Substitutions in a nanobody against Chamaesiphon carbonic anhydrase

The target is carbonic anhydrase from Chamaesiphon: MRDSCQCSECDSSQPKLRQHLASLQIDRRQFLRHLVGVGVLTTASTIAPAAARAEKKLPKALVLSCIDYRILEAERYFLSLQNLGGQYDFTALAGASLALSGMPHQYDADAFWDQLDISYRLHQIKKVLILDHQDCAVYKYKIDPSLADNPELELKTHTEYLSRAYWAIRDRYPDLNIELYFVNLNTEVKQISPLAKT

The starting nanobody, numbered sequentially along its chain, is: EVQLVESGGGLVQAGGSLRLFCAASGFTVSDYNMAWLRQAPGKRREWVALITFDGLIIYADSVKDRFTISRDNAKNTVSLQMNSLKPEDTAIYFCARRGLGGRSLWGQGTQVTVSS

Backbone model:
């Protein structure tokens, strides 16, 4: 919930706040004792307003996802569970990992490489996450239209192209952590281990 | 005219080998994803092997390490080498063109019977 531009500042409306307010009352009594012996107006410690600026956050990761609308909310929730809420650059390309194999077009792969280079050099990301998903239209069109009706073939096919993407990124950026995932339409997320390099 | 014709089926004893062929006409097999599927008596048609136009090869777990799919671009054919055959491999085997363009093209199938 408290994501991104956590212009928050004041945090949680929880028992900690009540406890904090109680401690402030105690401090007032001690503060008054210190003032009794001083006839000097303390110059205003300007009580600076709570910092209105959100603390600048740098992303920890670049995420590659498909453009499919059915999975975006599940992915956002999953990424928040990875402690990445508000902390990732995001690229969506039709087919996700398949785009890195130049399908449907080589310029999709080129676009990803440009984005990764920017995220790596300018945002100093340490991780790439690739999120493929069940019933991907580009996979069905480019590989086999029956993938959604053949779960074994579907998962194996995605695992192969996710693995190609893993090694393509490893070869260019050996210090990046790369995580591969397959998102089901029922919102379950499976982590995929890359296959051996071929 | 676009066509797939399977051949090479027959009767073989368990542990034996067969090689199936799929001859394509009207299109180039290397431009498409090609698959072998099979249908056993009383069962749904199931995928066996896929070879993509970009050379990726994927097998069903039930046949991995026993079957080998390959293409011969000069003859415009796809083959399935089947080794260590088991009675449960008995089925009609179909060659299919998959992927690009959306429409699947099927052959008529060739019967493989593995006796115990």

Nothing here is measured at the bench; all structures and binding effects come from computational prediction.

The first design is Asp54Glu, in the binder's CDR2. Asp54 hydrogen-bonds to target Tyr161 and forms a salt bridge with target Arg164. The substitution is predicted to make the nanobody bind worse than the parent, meaning the best design so far. Glutamate keeps both interactions, so the contacts don't explain the drop, though a longer, floppier side chain may cost more to hold in place. Asp54 stays.

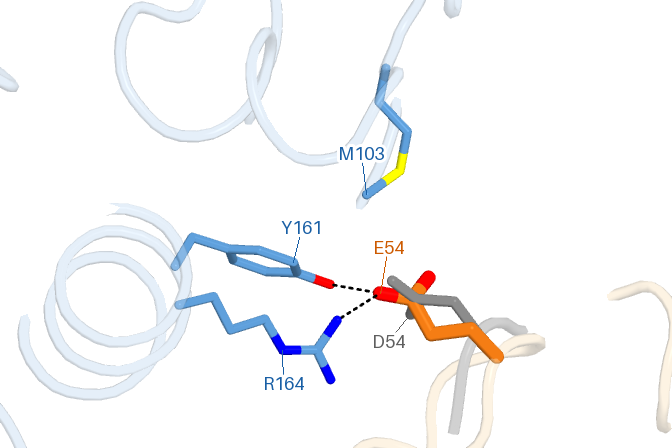
Asp54Glu, with the old side chain in gray, the new one in orange, and target Met103, Tyr161 and Arg164 in blue. Dashes in these pictures mark polar contacts in a single prediction; the text counts only contacts that most of the models share.

Gly99Arg changes a CDR3 residue whose backbone hydrogen-bonds to the backbone of target Ile143. In the modelled complex, this is a strongly affinity-reducing change, and it is dropped. The variant cannot be placed reliably on the target. Where main chains come this close, there may be no room for arginine.

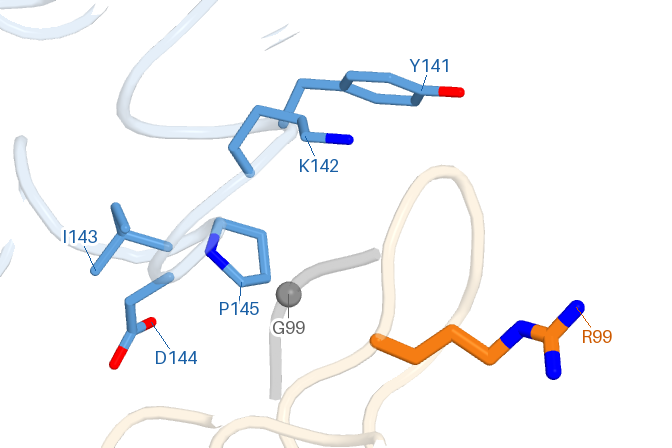
Gly99Arg beside target residues Tyr141 through Pro145.

Leu56Asn replaces a CDR2 leucine that rests against target Glu160 and Tyr161. Predicted binding strength seems much lower than the parent's, so the leucine stays. No dependable binding mode emerges, perhaps because a polar amide is a poor stand-in for leucine's nonpolar fit against this helix.

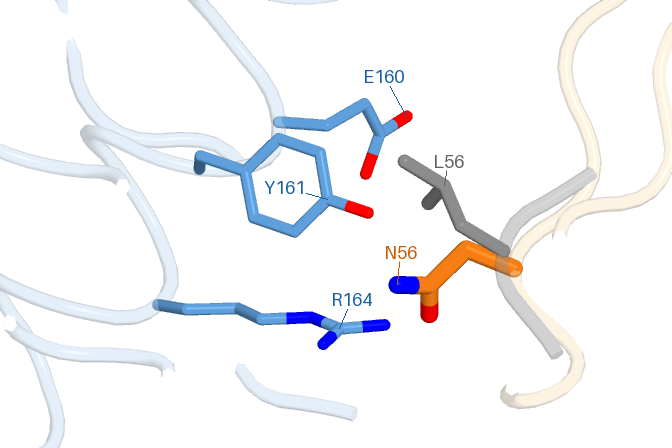
Leu56Asn laid onto the parent's pose, with target Glu160, Tyr161 and Arg164.

Ile58Arg, also in CDR2, replaces a side chain nestled against target Leu153, Lys156, Thr157 and Glu160. Taken on its own, it appears to disfavor binding heavily in the model, and it is discarded. The complex becomes too uncertain to read contacts from. Arginine could in principle pair with Glu160, but it probably sacrifices compact hydrophobic packing and brings a like charge near Lys156.

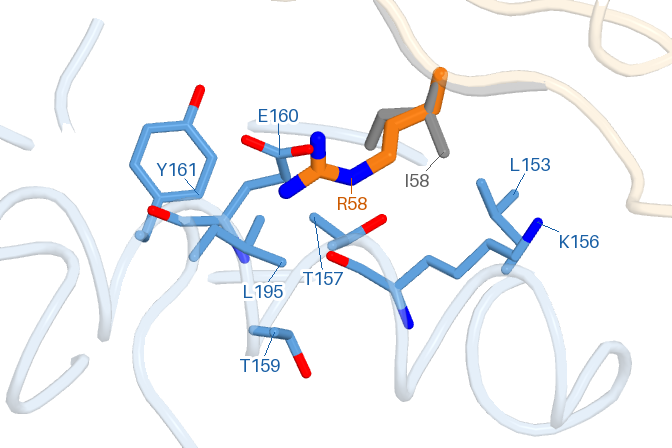
Ile58Arg laid onto the parent's pose, with target residues including Leu153, Lys156, Thr157 and Glu160.

Arg98Gly removes a CDR3 side chain that lies against target Asp144, forms a salt bridge with it and hydrogen-bonds to target Ser146. The substitution is expected to weaken binding greatly, so Arg98 remains. No convincing complex is found. Glycine has nothing to reach this target loop with, and the missing charge pair is a likely cause.

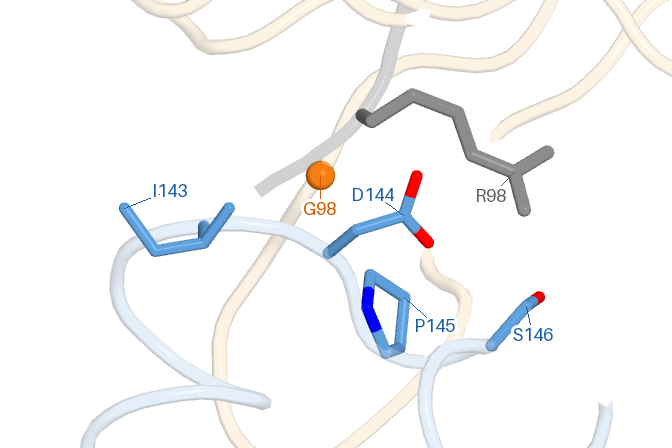
Arg98Gly beside target Ile143, Asp144, Pro145 and Ser146.

Thr52Ser trims a methyl group from a CDR2 residue that only grazes target Ile143 and Tyr161. Binding-wise, the variant is predicted to be severely impaired, and it is set aside. Its position on the target is unresolved. Such light contacts don't account for so large an effect; threonine may instead help shape the binder's own loop.

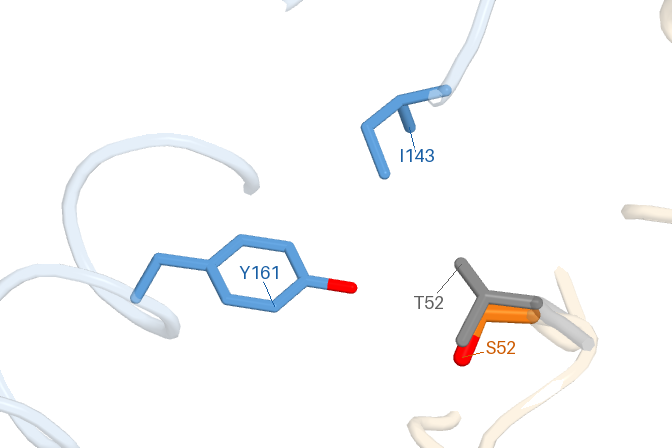
Thr52Ser with target Ile143 and Tyr161.

Asn33Leu is in CDR1, where the asparagine hydrogen-bonds to the backbone of target Lys142 and Ile143 and leans on Ile143. The prediction has it binding far worse, so the parent stands. The model offers no trustworthy pose. Leucine is close to asparagine in size but has no side-chain hydrogen-bonding group, so it would probably cover polar backbone atoms without satisfying them.

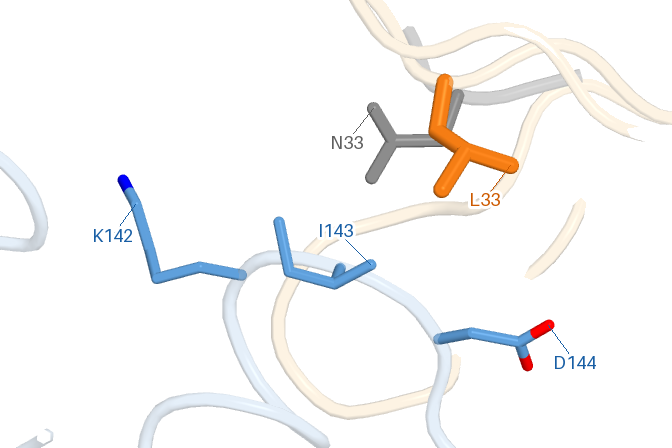
Asn33Leu next to target Lys142, Ile143 and Asp144.

Leu56Tyr puts an aromatic ring where the binder's leucine meets target Glu160 and Tyr161. For the computed complex, this is a sharply affinity-reducing change, and it is not kept. The binder again lacks a reliable placement. With both asparagine and tyrosine faring badly, the site seems to need a moderately sized aliphatic group.

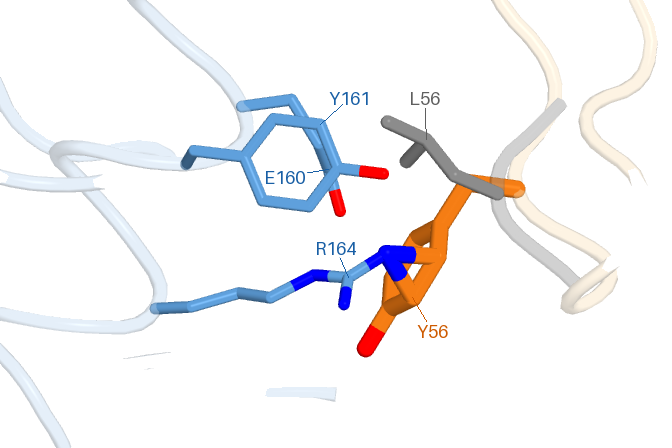
Leu56Tyr with target Glu160, Tyr161 and Arg164.

Gly101Tyr adds a side chain to a CDR3 position that just brushes target Tyr141. Modelled binding seems weaker than the parent's, so Gly101 stays. The new ring does settle against Tyr141, but the binder's neighboring Leu100 loses its backbone hydrogen bond to that same residue. The added packing apparently doesn't pay for disturbing the main-chain pairing.

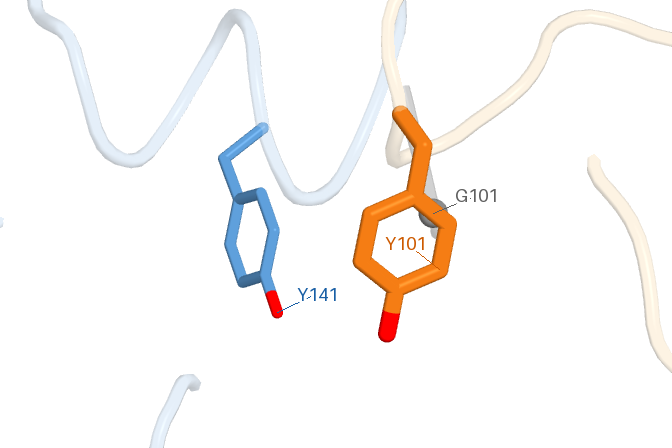
Gly101Tyr next to target Tyr141.

Asp54Thr removes the binder carboxylate that engages target Tyr161 and Arg164. By itself, it appears to strongly disfavor predicted binding, and the parent is unchanged. No credible pose results. Threonine can hydrogen-bond but cannot form a salt bridge, which may be why it fares worse than glutamate did.

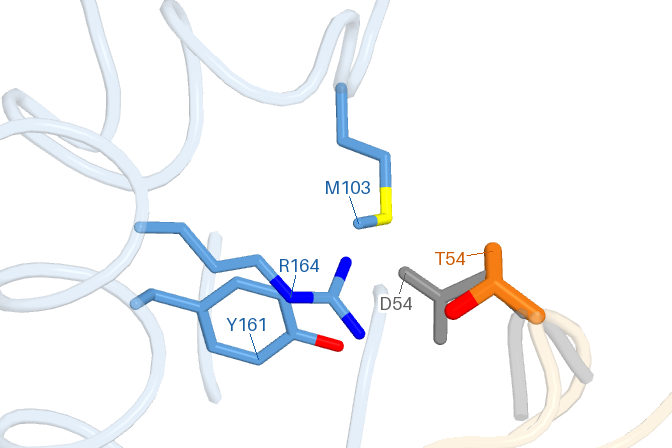
Asp54Thr laid onto the parent's pose, with target Met103, Tyr161 and Arg164.

Asn33Ser shortens the CDR1 side chain that touches target Ile143 and hydrogen-bonds to the backbone there and at Lys142. It is predicted to strengthen binding, and this design becomes the parent. Serine keeps only the hydrogen bond to the Ile143 backbone. However, binder Phe53 now lies against target Lys142 and Ile143, and binder Asp54 against target Tyr161. A smaller residue that is still polar may let CDR2 settle closer.

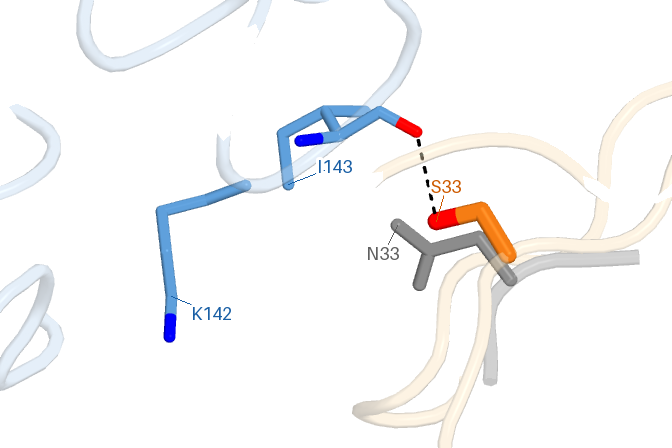
Asn33Ser with target Lys142 and Ile143.

Ser33Ile replaces that serine, whose hydroxyl bonds to the backbone of target Ile143. In terms of computed binding, the variant is badly impaired, so Ser33 stays. No well-defined complex comes out. As with leucine, a bulky nonpolar group here probably crowds the target's backbone while offering it no hydrogen bond.

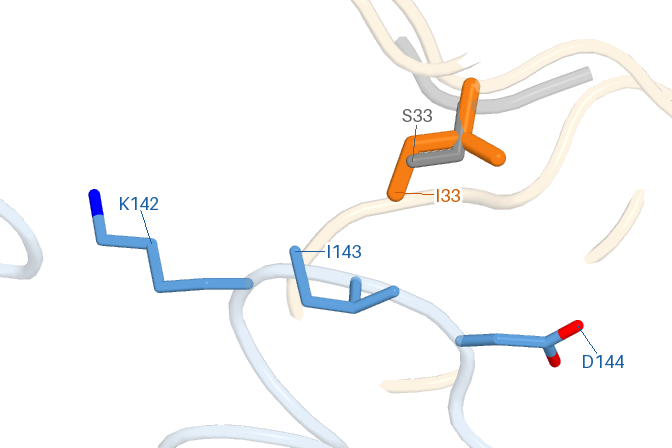
Ser33Ile beside target Lys142, Ile143 and Asp144.

Asp54Tyr replaces a binder aspartate that now rests on target Tyr161, besides hydrogen-bonding to it and pairing with Arg164. The model says this makes the nanobody bind much worse, and it is rejected. The pose is too doubtful to interpret. Tyrosine gives up the negative charge and adds bulk where a short acid seems to fit best.

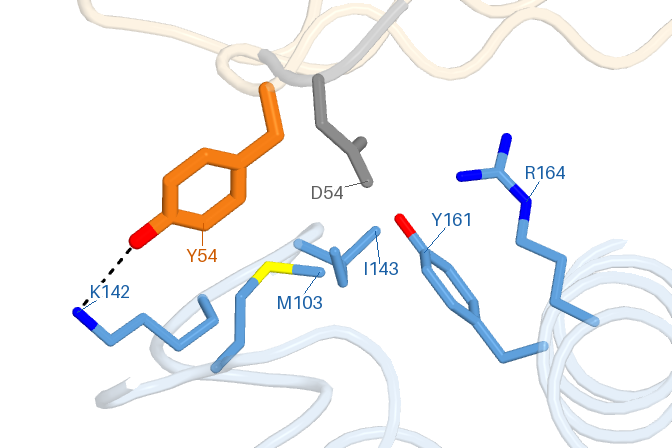
Asp54Tyr with target Met103, Lys142, Ile143, Tyr161 and Arg164.

Tyr59Gly removes a CDR2 ring from a residue that, in the current parent, has only marginal contact with target Lys156. In the predicted complex, this is an affinity-enhancing change, and it joins Ser33 in the new parent. Gly59 hydrogen-bonds to Lys156 through its backbone, as Tyr59 did in the starting design. The ring seems dispensable for this contact, and glycine's flexibility may help the main chain recover it.

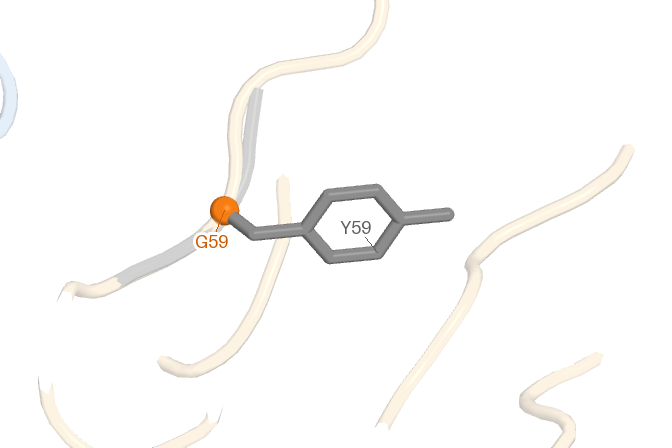
Tyr59Gly, with no target residue near enough to be drawn.

Arg98Tyr swaps out the CDR3 arginine, which in this parent still lies against target Asp144 and forms a salt bridge with it. Expected binding strength is far below the parent's, so arginine is retained. The variant has no believable placement. Since a large neutral residue fares badly just as glycine did, positive charge probably matters more than filling the space.

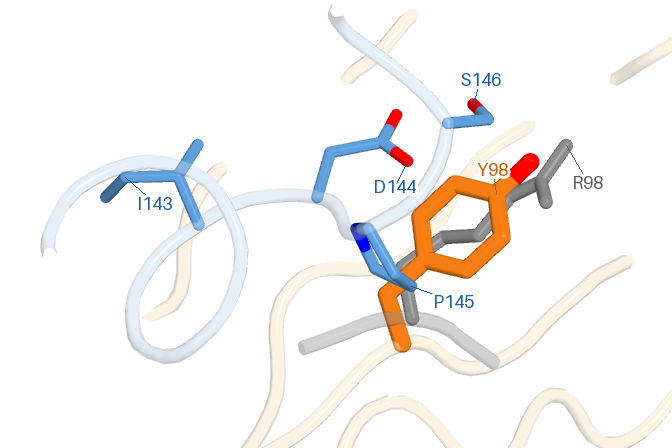
Arg98Tyr beside target Ile143, Asp144, Pro145 and Ser146.

Asp54Tyr comes up again, now on the parent carrying Ser33 and Gly59, where Asp54 has the same contacts with target Tyr161 and Arg164. Taken alone, it appears to disfavor binding greatly in the prediction, and Asp54 stays. The complex is once more unresolved, which suggests the need for aspartate holds in both backgrounds.

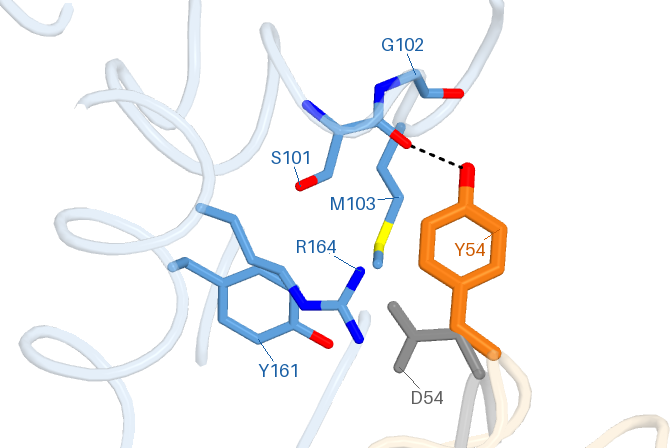
Asp54Tyr with target Ser101, Gly102, Met103, Tyr161 and Arg164.

Leu100Asn changes a CDR3 residue that lies against target Lys142 and makes a backbone-to-backbone hydrogen bond with target Tyr141. It strengthens modelled binding and is carried forward. Asn100 keeps the Tyr141 bond, extends the backbone pairing to Lys142 and adds a further hydrogen bond to that lysine, while binder Phe53 loses contact with target Ile143. A polar amide likely suits this lysine's surroundings better than leucine does.

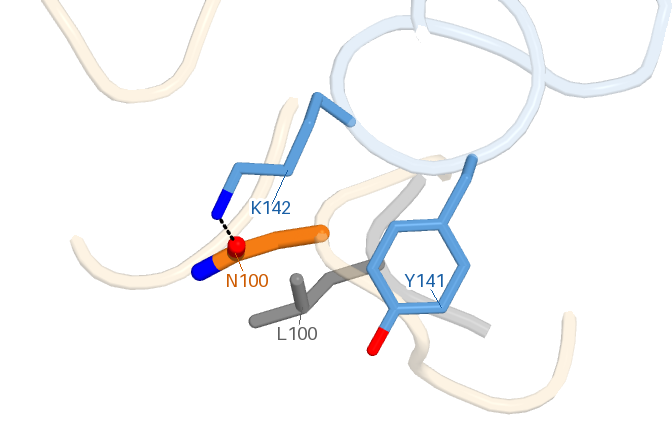
Leu100Asn with target Tyr141 and Lys142.

The best design overall combines Asn33Ser, Tyr59Gly and Leu100Asn. It is predicted to bind far better than the starting nanobody, and its interface is modelled with confidence.

Its sequence is: EVQLVESGGGLVQAGGSLRLFCAASGFTVSDYSMAWLRQAPGKRREWVALITFDGLIIGADSVKDRFTISRDNAKNTVSLQMNSLKPEDTAIYFCARRGNGGRSLWGQGTQVTVSS

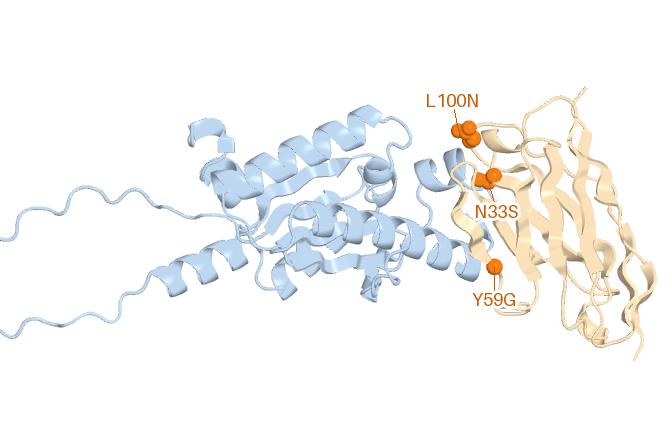
The whole final complex, with the target in pale blue, the binder in pale orange and the side chains that differ from the start as orange spheres.

Along the target stretch from Tyr141 to Ser146, the predictions favor a close, polar fit. That means a small hydrogen-bonding residue at binder position 33 for the Ile143 backbone, arginine at 98 for Asp144, and asparagine at 100 for Lys142, with glycines at 99 and 101 leaving the main chain free to approach.

Along the target helix from Glu152 to Arg164, they favor aspartate at binder position 54 for Tyr161 and Arg164, aliphatic packing from Leu56 and Ile58, and glycine at 59, whose backbone meets Lys156. Thr52 is worth keeping despite its light contact. Binder Trp47 and Leu50 cover target Leu153, Phe53 meets Met103 and Lys142, and Asp61 pairs with Lys156, though none of these binder positions is varied here.

The predictions argue against large nonpolar residues at 33, bulk at 99 or 101, polar or aromatic replacements at 56, arginine at 58, and removing the charge at 54 or 98. Even lengthening the acid at 54 carries a predicted cost.